Researcher: A proline in a loop of the target, peptide methionine sulfoxide reductase MsrB, sits in a cluster of aromatic and aliphatic side chains from a 68-residue helical minibinder.

The target sequence is: MILQERKNKLSPQSYHITQEAGTEPPFTGPHLNEKRDGAFACVVCGQELFSSRAKYDSGSGWPSFYEPVIQDAVNVHEDMSHGMVRTEVICASCEAHLGHVFPDGPKPSGLRFCINGHALEFIPEE

The starting binder is: QSYPEAFYEFLRRNAGVTDPAEMGRRFAAFLRRNLPEMSEREVREFANRNAKTVVVVAQRVRRIDELQ

Structure prediction before any mutation:
Amino acid sequence: MILQERKNKLSPQSYHITQEAGTEPPFTGPHLNEKRDGAFACVVCGQELFSSRAKYDSGSGWPSFYEPVIQDAVNVHEDMSHGMVRTEVICASCEAHLGHVFPDGPKPSGLRFCINGHALEFIPEE
Amino acid sequence: QSYPEAFYEFLRRNAGVTDPAEMGRRFAAFLRRNLPEMSEREVREFANRNAKTVVVVAQRVRRIDELQ
């Protein structure tokens, strides 16, 4: 399935988040309470982005990870939008907007990847 | 000083570093000092796979300091 066909099949929420750089309201998105072992993939292109092993409860209202599965699964960029200085996180494969990364995370990275649940598909480990 | 506070200070002090290889070396030194339970292999691997992100996040910390 080509990328445009996958974009056409996104839910409205997933499209707004990934294609229009939206942010879901806190505590409303999927995966917040997902505790099973597994992988979190880009909802647009299917690339694996995060592992359940890096997922933790941040209390922020969004799925939170202390690192991606590999360094090059995501790209990060300065984001000056909305009068804020943030660091945007995008899928390295298809450039879908995922969320932001902050320096207030836990050991060992110190990083908090704050990711919209509607940008992710959970794939449980068998 | 908590770990998040120590990490933030590390980022602030190293916000001028743009080379991921150099940042990886500095982050590895930070991990050795602050997380002595990590093995040398764990420190090197972890620092290297996060170095590019740490460069970018450190630049954000500098920008926030400049706005204050």

How do they meet?

Modeller: That proline is target P108, surrounded by binder Y3, L35, M38 and F46. The binder's first helix also covers target P103, while its third runs past target E67, Q71, V76 and V85. All structures and binding effects here are computed, with nothing measured experimentally.

Researcher: What does L to R at binder position 35 do?

Modeller: It is predicted to weaken binding. The loop leucine rests against target K107 and P108, whereas the mutant cannot be placed reliably. A positive charge beside that lysine is plausibly unwelcome. Leucine stays.

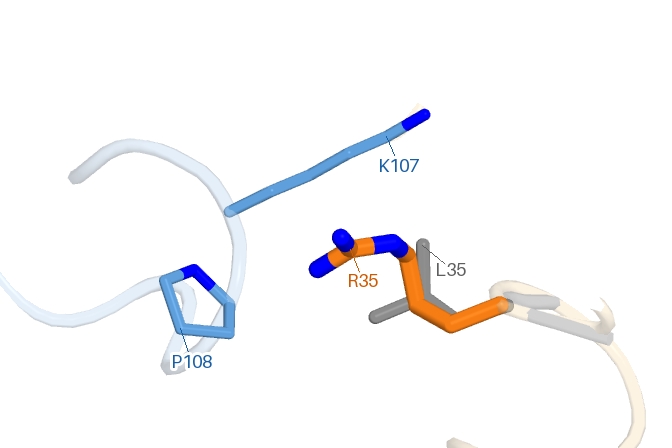
L to R at position 35, with the old side chain gray, the new one orange, and target K107 and P108 blue. The close-ups each come from a single predicted structure, whose polar contacts are dashed; the text goes by what most predictions agree on, which may be fewer bonds.

Researcher: And F to V at position 27, in the second helix?

Modeller: Predicted affinity decreases, so the baseline is unchanged. Phenylalanine reaches target S109. Valine may be too short to do so, though the mutant's pose is too uncertain to tell.

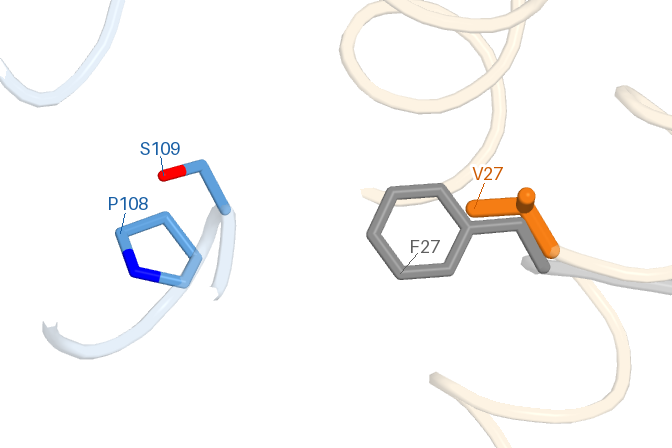
F to V at position 27, with target P108 and S109.

Researcher: What about V to F at position 57, in the third helix?

Modeller: That is predicted to be strongly deleterious, and valine stays. It fits against target P103 and L111, where a ring probably lacks room. No dependable pose emerges for the mutant.

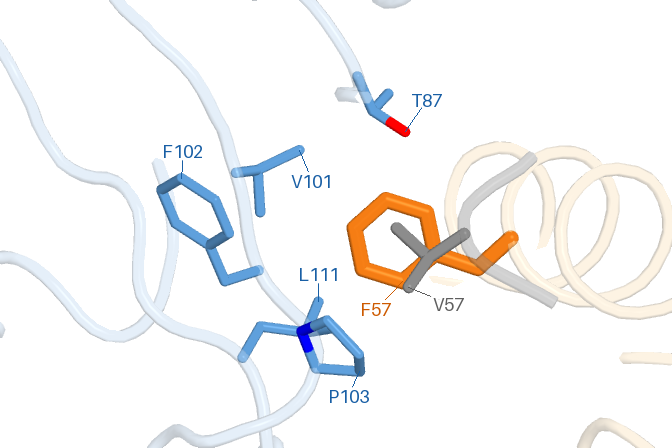
V to F at position 57, with target T87, P103 and L111.

Researcher: N to L at position 48, on the same helix?

Modeller: Computed binding goes up, and this mutant becomes the baseline. Both side chains only graze target Q71, so the contacts don't explain the gain. Leucine's greater preference for helices may contribute.

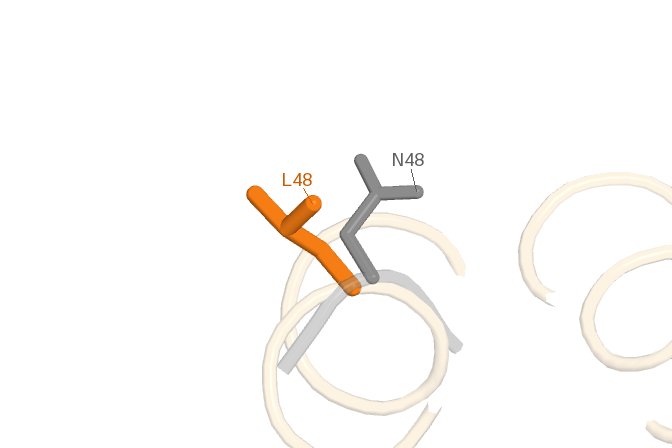
N to L at position 48, with no target residue near enough to draw.

Researcher: How does F to Y at position 7, in the first helix, fare?

Modeller: It is predicted to impair binding and is dropped. Both rings touch target P103 and G110, but tyrosine trades target L111 for S109, hydrogen bonding to its backbone. Among other shifts, binder N50 loses its hydrogen bond to target E67. Accommodating the hydroxyl seems to cost more than it returns.

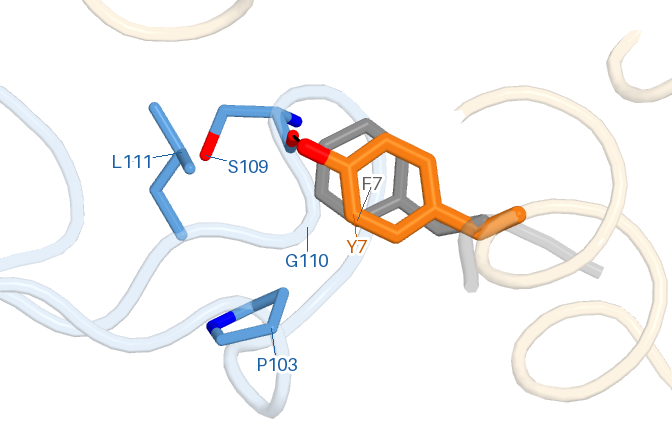
F to Y at position 7, with target P103, S109, G110 and L111.

Researcher: What about L to W at position 35?

Modeller: Computed binding goes down sharply, so leucine remains. The mutant has no trustworthy pose, but the indole may be too bulky for leucine's place against target K107 and P108.

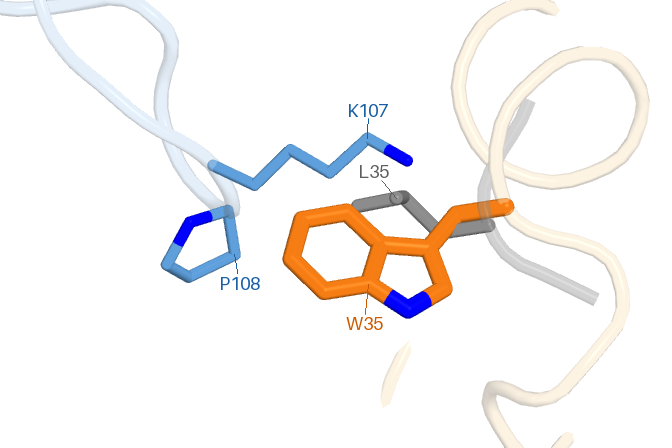
L to W at position 35, with target K107 and P108.

Researcher: And V to L at position 57?

Modeller: Predicted affinity decreases greatly, and valine is kept. Again the complex cannot be modelled with confidence. Since leucine is also hydrophobic, size or shape is the likely problem beside target P103 and L111.

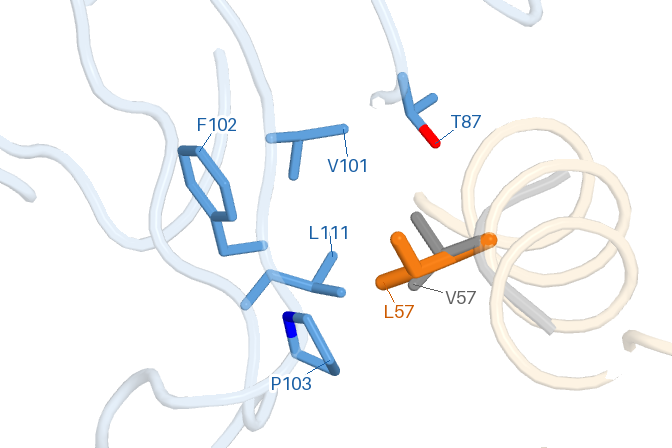
V to L at position 57, with target T87, P103 and L111.

Researcher: F to V at position 46, in the third helix?

Modeller: This mutation is predicted to strengthen binding greatly, and it joins L48 in the baseline. Phenylalanine touches target E67, P108 and S109, while valine keeps only P108. Binder N50 gains contact with target L111, and binder Y3 stops packing against P108. Perhaps the smaller side chain lets the helix settle more comfortably.

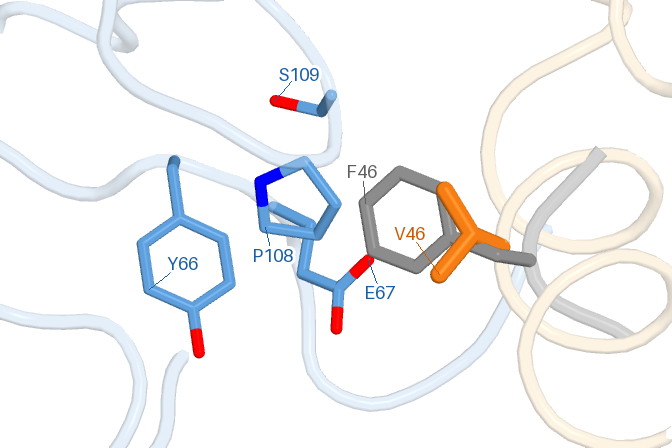
F to V at position 46, with target Y66, E67, P108 and S109.

Researcher: What does I to M at position 64, near that helix's end, do?

Modeller: It is predicted to be neutral, so isoleucine stays. Methionine lies against target V85, which isoleucine only brushes, but the closer contact apparently adds little.

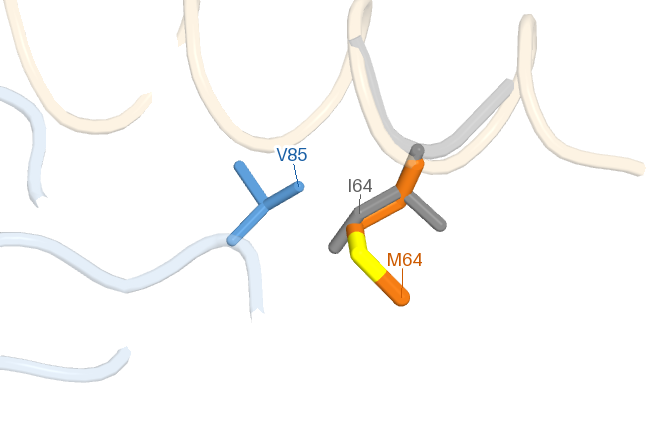
I to M at position 64, with target V85.

Researcher: And F to T at position 27?

Modeller: Computed binding goes down, and phenylalanine is retained. Threonine loses target S109 and finds no lasting partner. As with valine, a short, branched side chain seems unable to replace the ring.

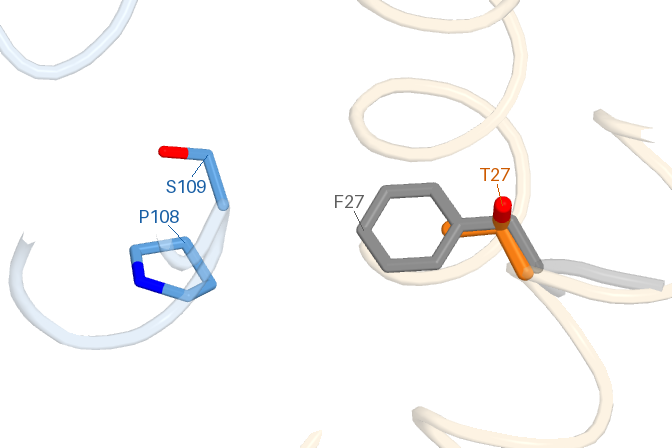
F to T at position 27, with target P108 and S109.

Researcher: How about L to A at position 35?

Modeller: Predicted affinity is essentially unchanged, and the baseline stands. Alanine keeps target K107 but loses P108, while binder E37 gains a salt bridge to K107, which may offset the lost packing.

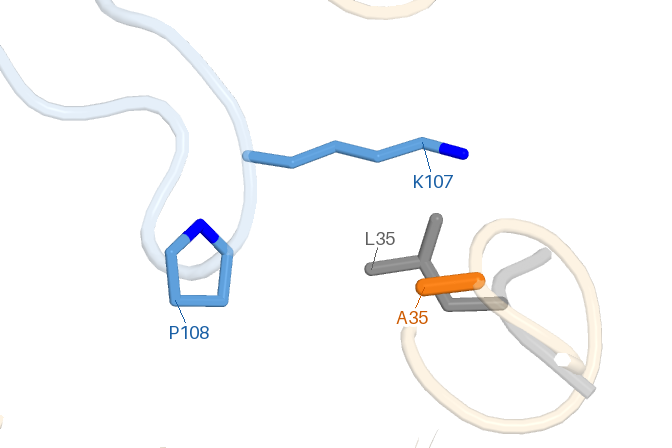
L to A at position 35, with target K107 and P108.

Researcher: L to N at the same position?

Modeller: That is predicted to impair binding severely, so it is dropped. Asparagine only skims target K107 and P108, and new contacts elsewhere, including a backbone hydrogen bond between binder N34 and K107, don't compensate. Taken together, the variants suggest this spot suits a nonpolar side chain of modest size.

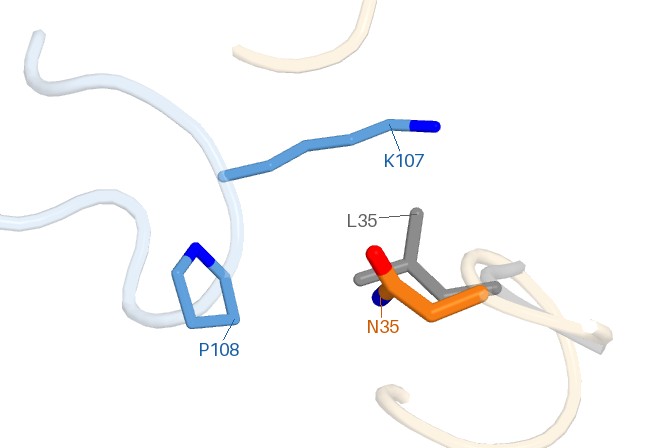
L to N at position 35, with target K107 and P108.

Researcher: What about Y to I at position 3, in the first helix?

Modeller: Predicted affinity decreases steeply, and tyrosine stays. It lies against target K107 and hydrogen bonds to the backbone of P108. Isoleucine has neither ring nor hydroxyl, but without a reliable mutant pose it is unclear which loss matters more.

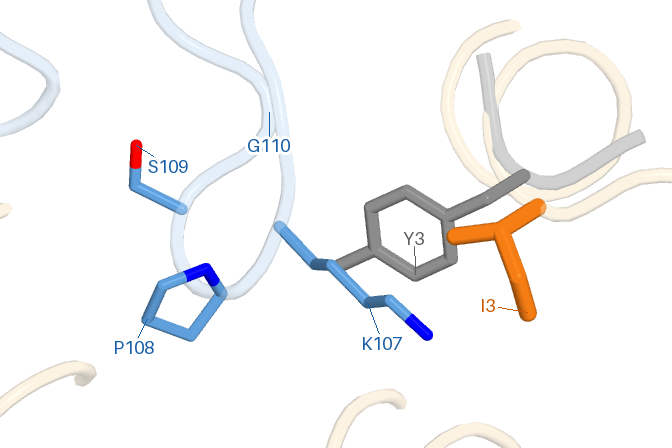
Y to I at position 3, with target K107, P108, S109 and G110.

Researcher: And R to M at position 60, in the third helix?

Modeller: The mutation is predicted to be beneficial and enters the baseline. Arginine contacts target V85 and R86 and hydrogen bonds to the V85 backbone. Methionine gives up that bond, keeps both packing partners and adds target P103. The gain may come from nonpolar packing, or from removing a positive charge beside R86.

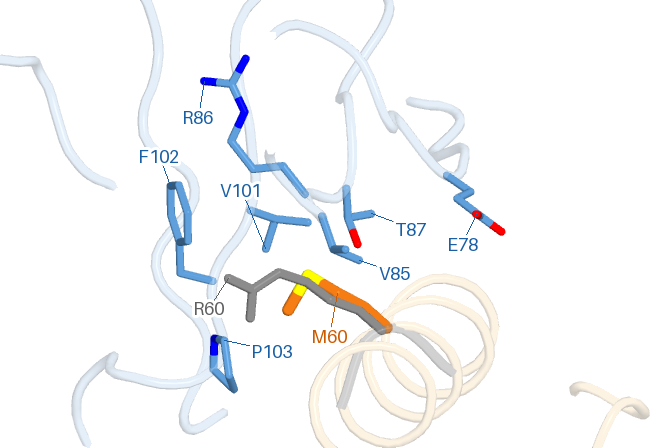
R to M at position 60, with target V85, R86 and P103.

Researcher: Y to R at position 8, in the first helix?

Modeller: Computed binding hardly moves, so tyrosine remains. Arginine loses most of the ring's contact with target P103, while binder V56 and M60 lose target H77 and R86, respectively. Those contacts appear to be dispensable here.

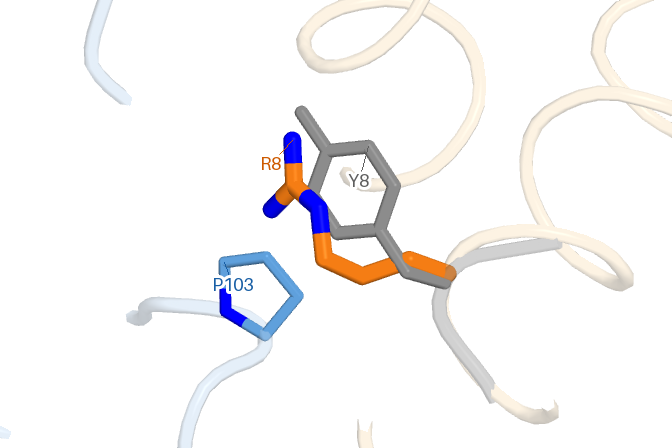
Y to R at position 8, with target P103.

Researcher: What does I to F at position 64 do?

Modeller: It is predicted to be neutral and is not carried forward. In this baseline isoleucine already rests on target V85, as phenylalanine does. The mutant loses a contact that binder V46 now makes with target S109, and a hydrogen bond from binder R49 to the target V69 backbone, at no evident net cost.

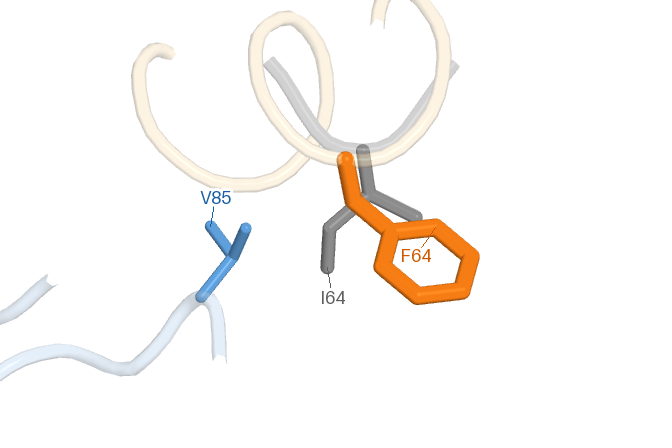
I to F at position 64, with target V85.

Researcher: Which design comes out best overall?

Modeller: The one combining N to L at position 48, F to V at position 46 and R to M at position 60. Its predicted binding is far stronger than the starting binder's, and its interface is modelled with confidence.

Its sequence is: QSYPEAFYEFLRRNAGVTDPAEMGRRFAAFLRRNLPEMSEREVREVALRNAKTVVVVAQMVRRIDELQ

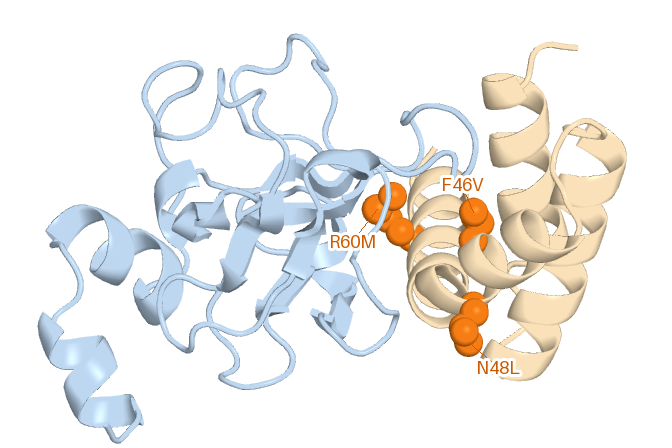
The final complex, with the target pale blue, the binder pale orange, and side chains that differ from the start as orange spheres.

Researcher: So what does this target want from a binder?

Modeller: Around the target loop from P103 to L111, the predictions favor binder tyrosine at 3, phenylalanine at 7 and 27, leucine or alanine at 35, and compact valines at 46 and 57. They prefer methionine to arginine at 60 and leucine to asparagine at 48, while 8 and 64 tolerate the changes tried. Binder R49, K52 and R63 form modelled salt bridges with target E67, D72 and E78, respectively, though no mutant tests their worth.

The predictions argue against larger side chains at 57, a phenyl ring at 46, polar or very bulky residues at 35, short branched replacements at 3 and 27, and an added hydroxyl at 7. On this surface, they tend to favor a well-sized nonpolar side chain over an extra hydrogen bond.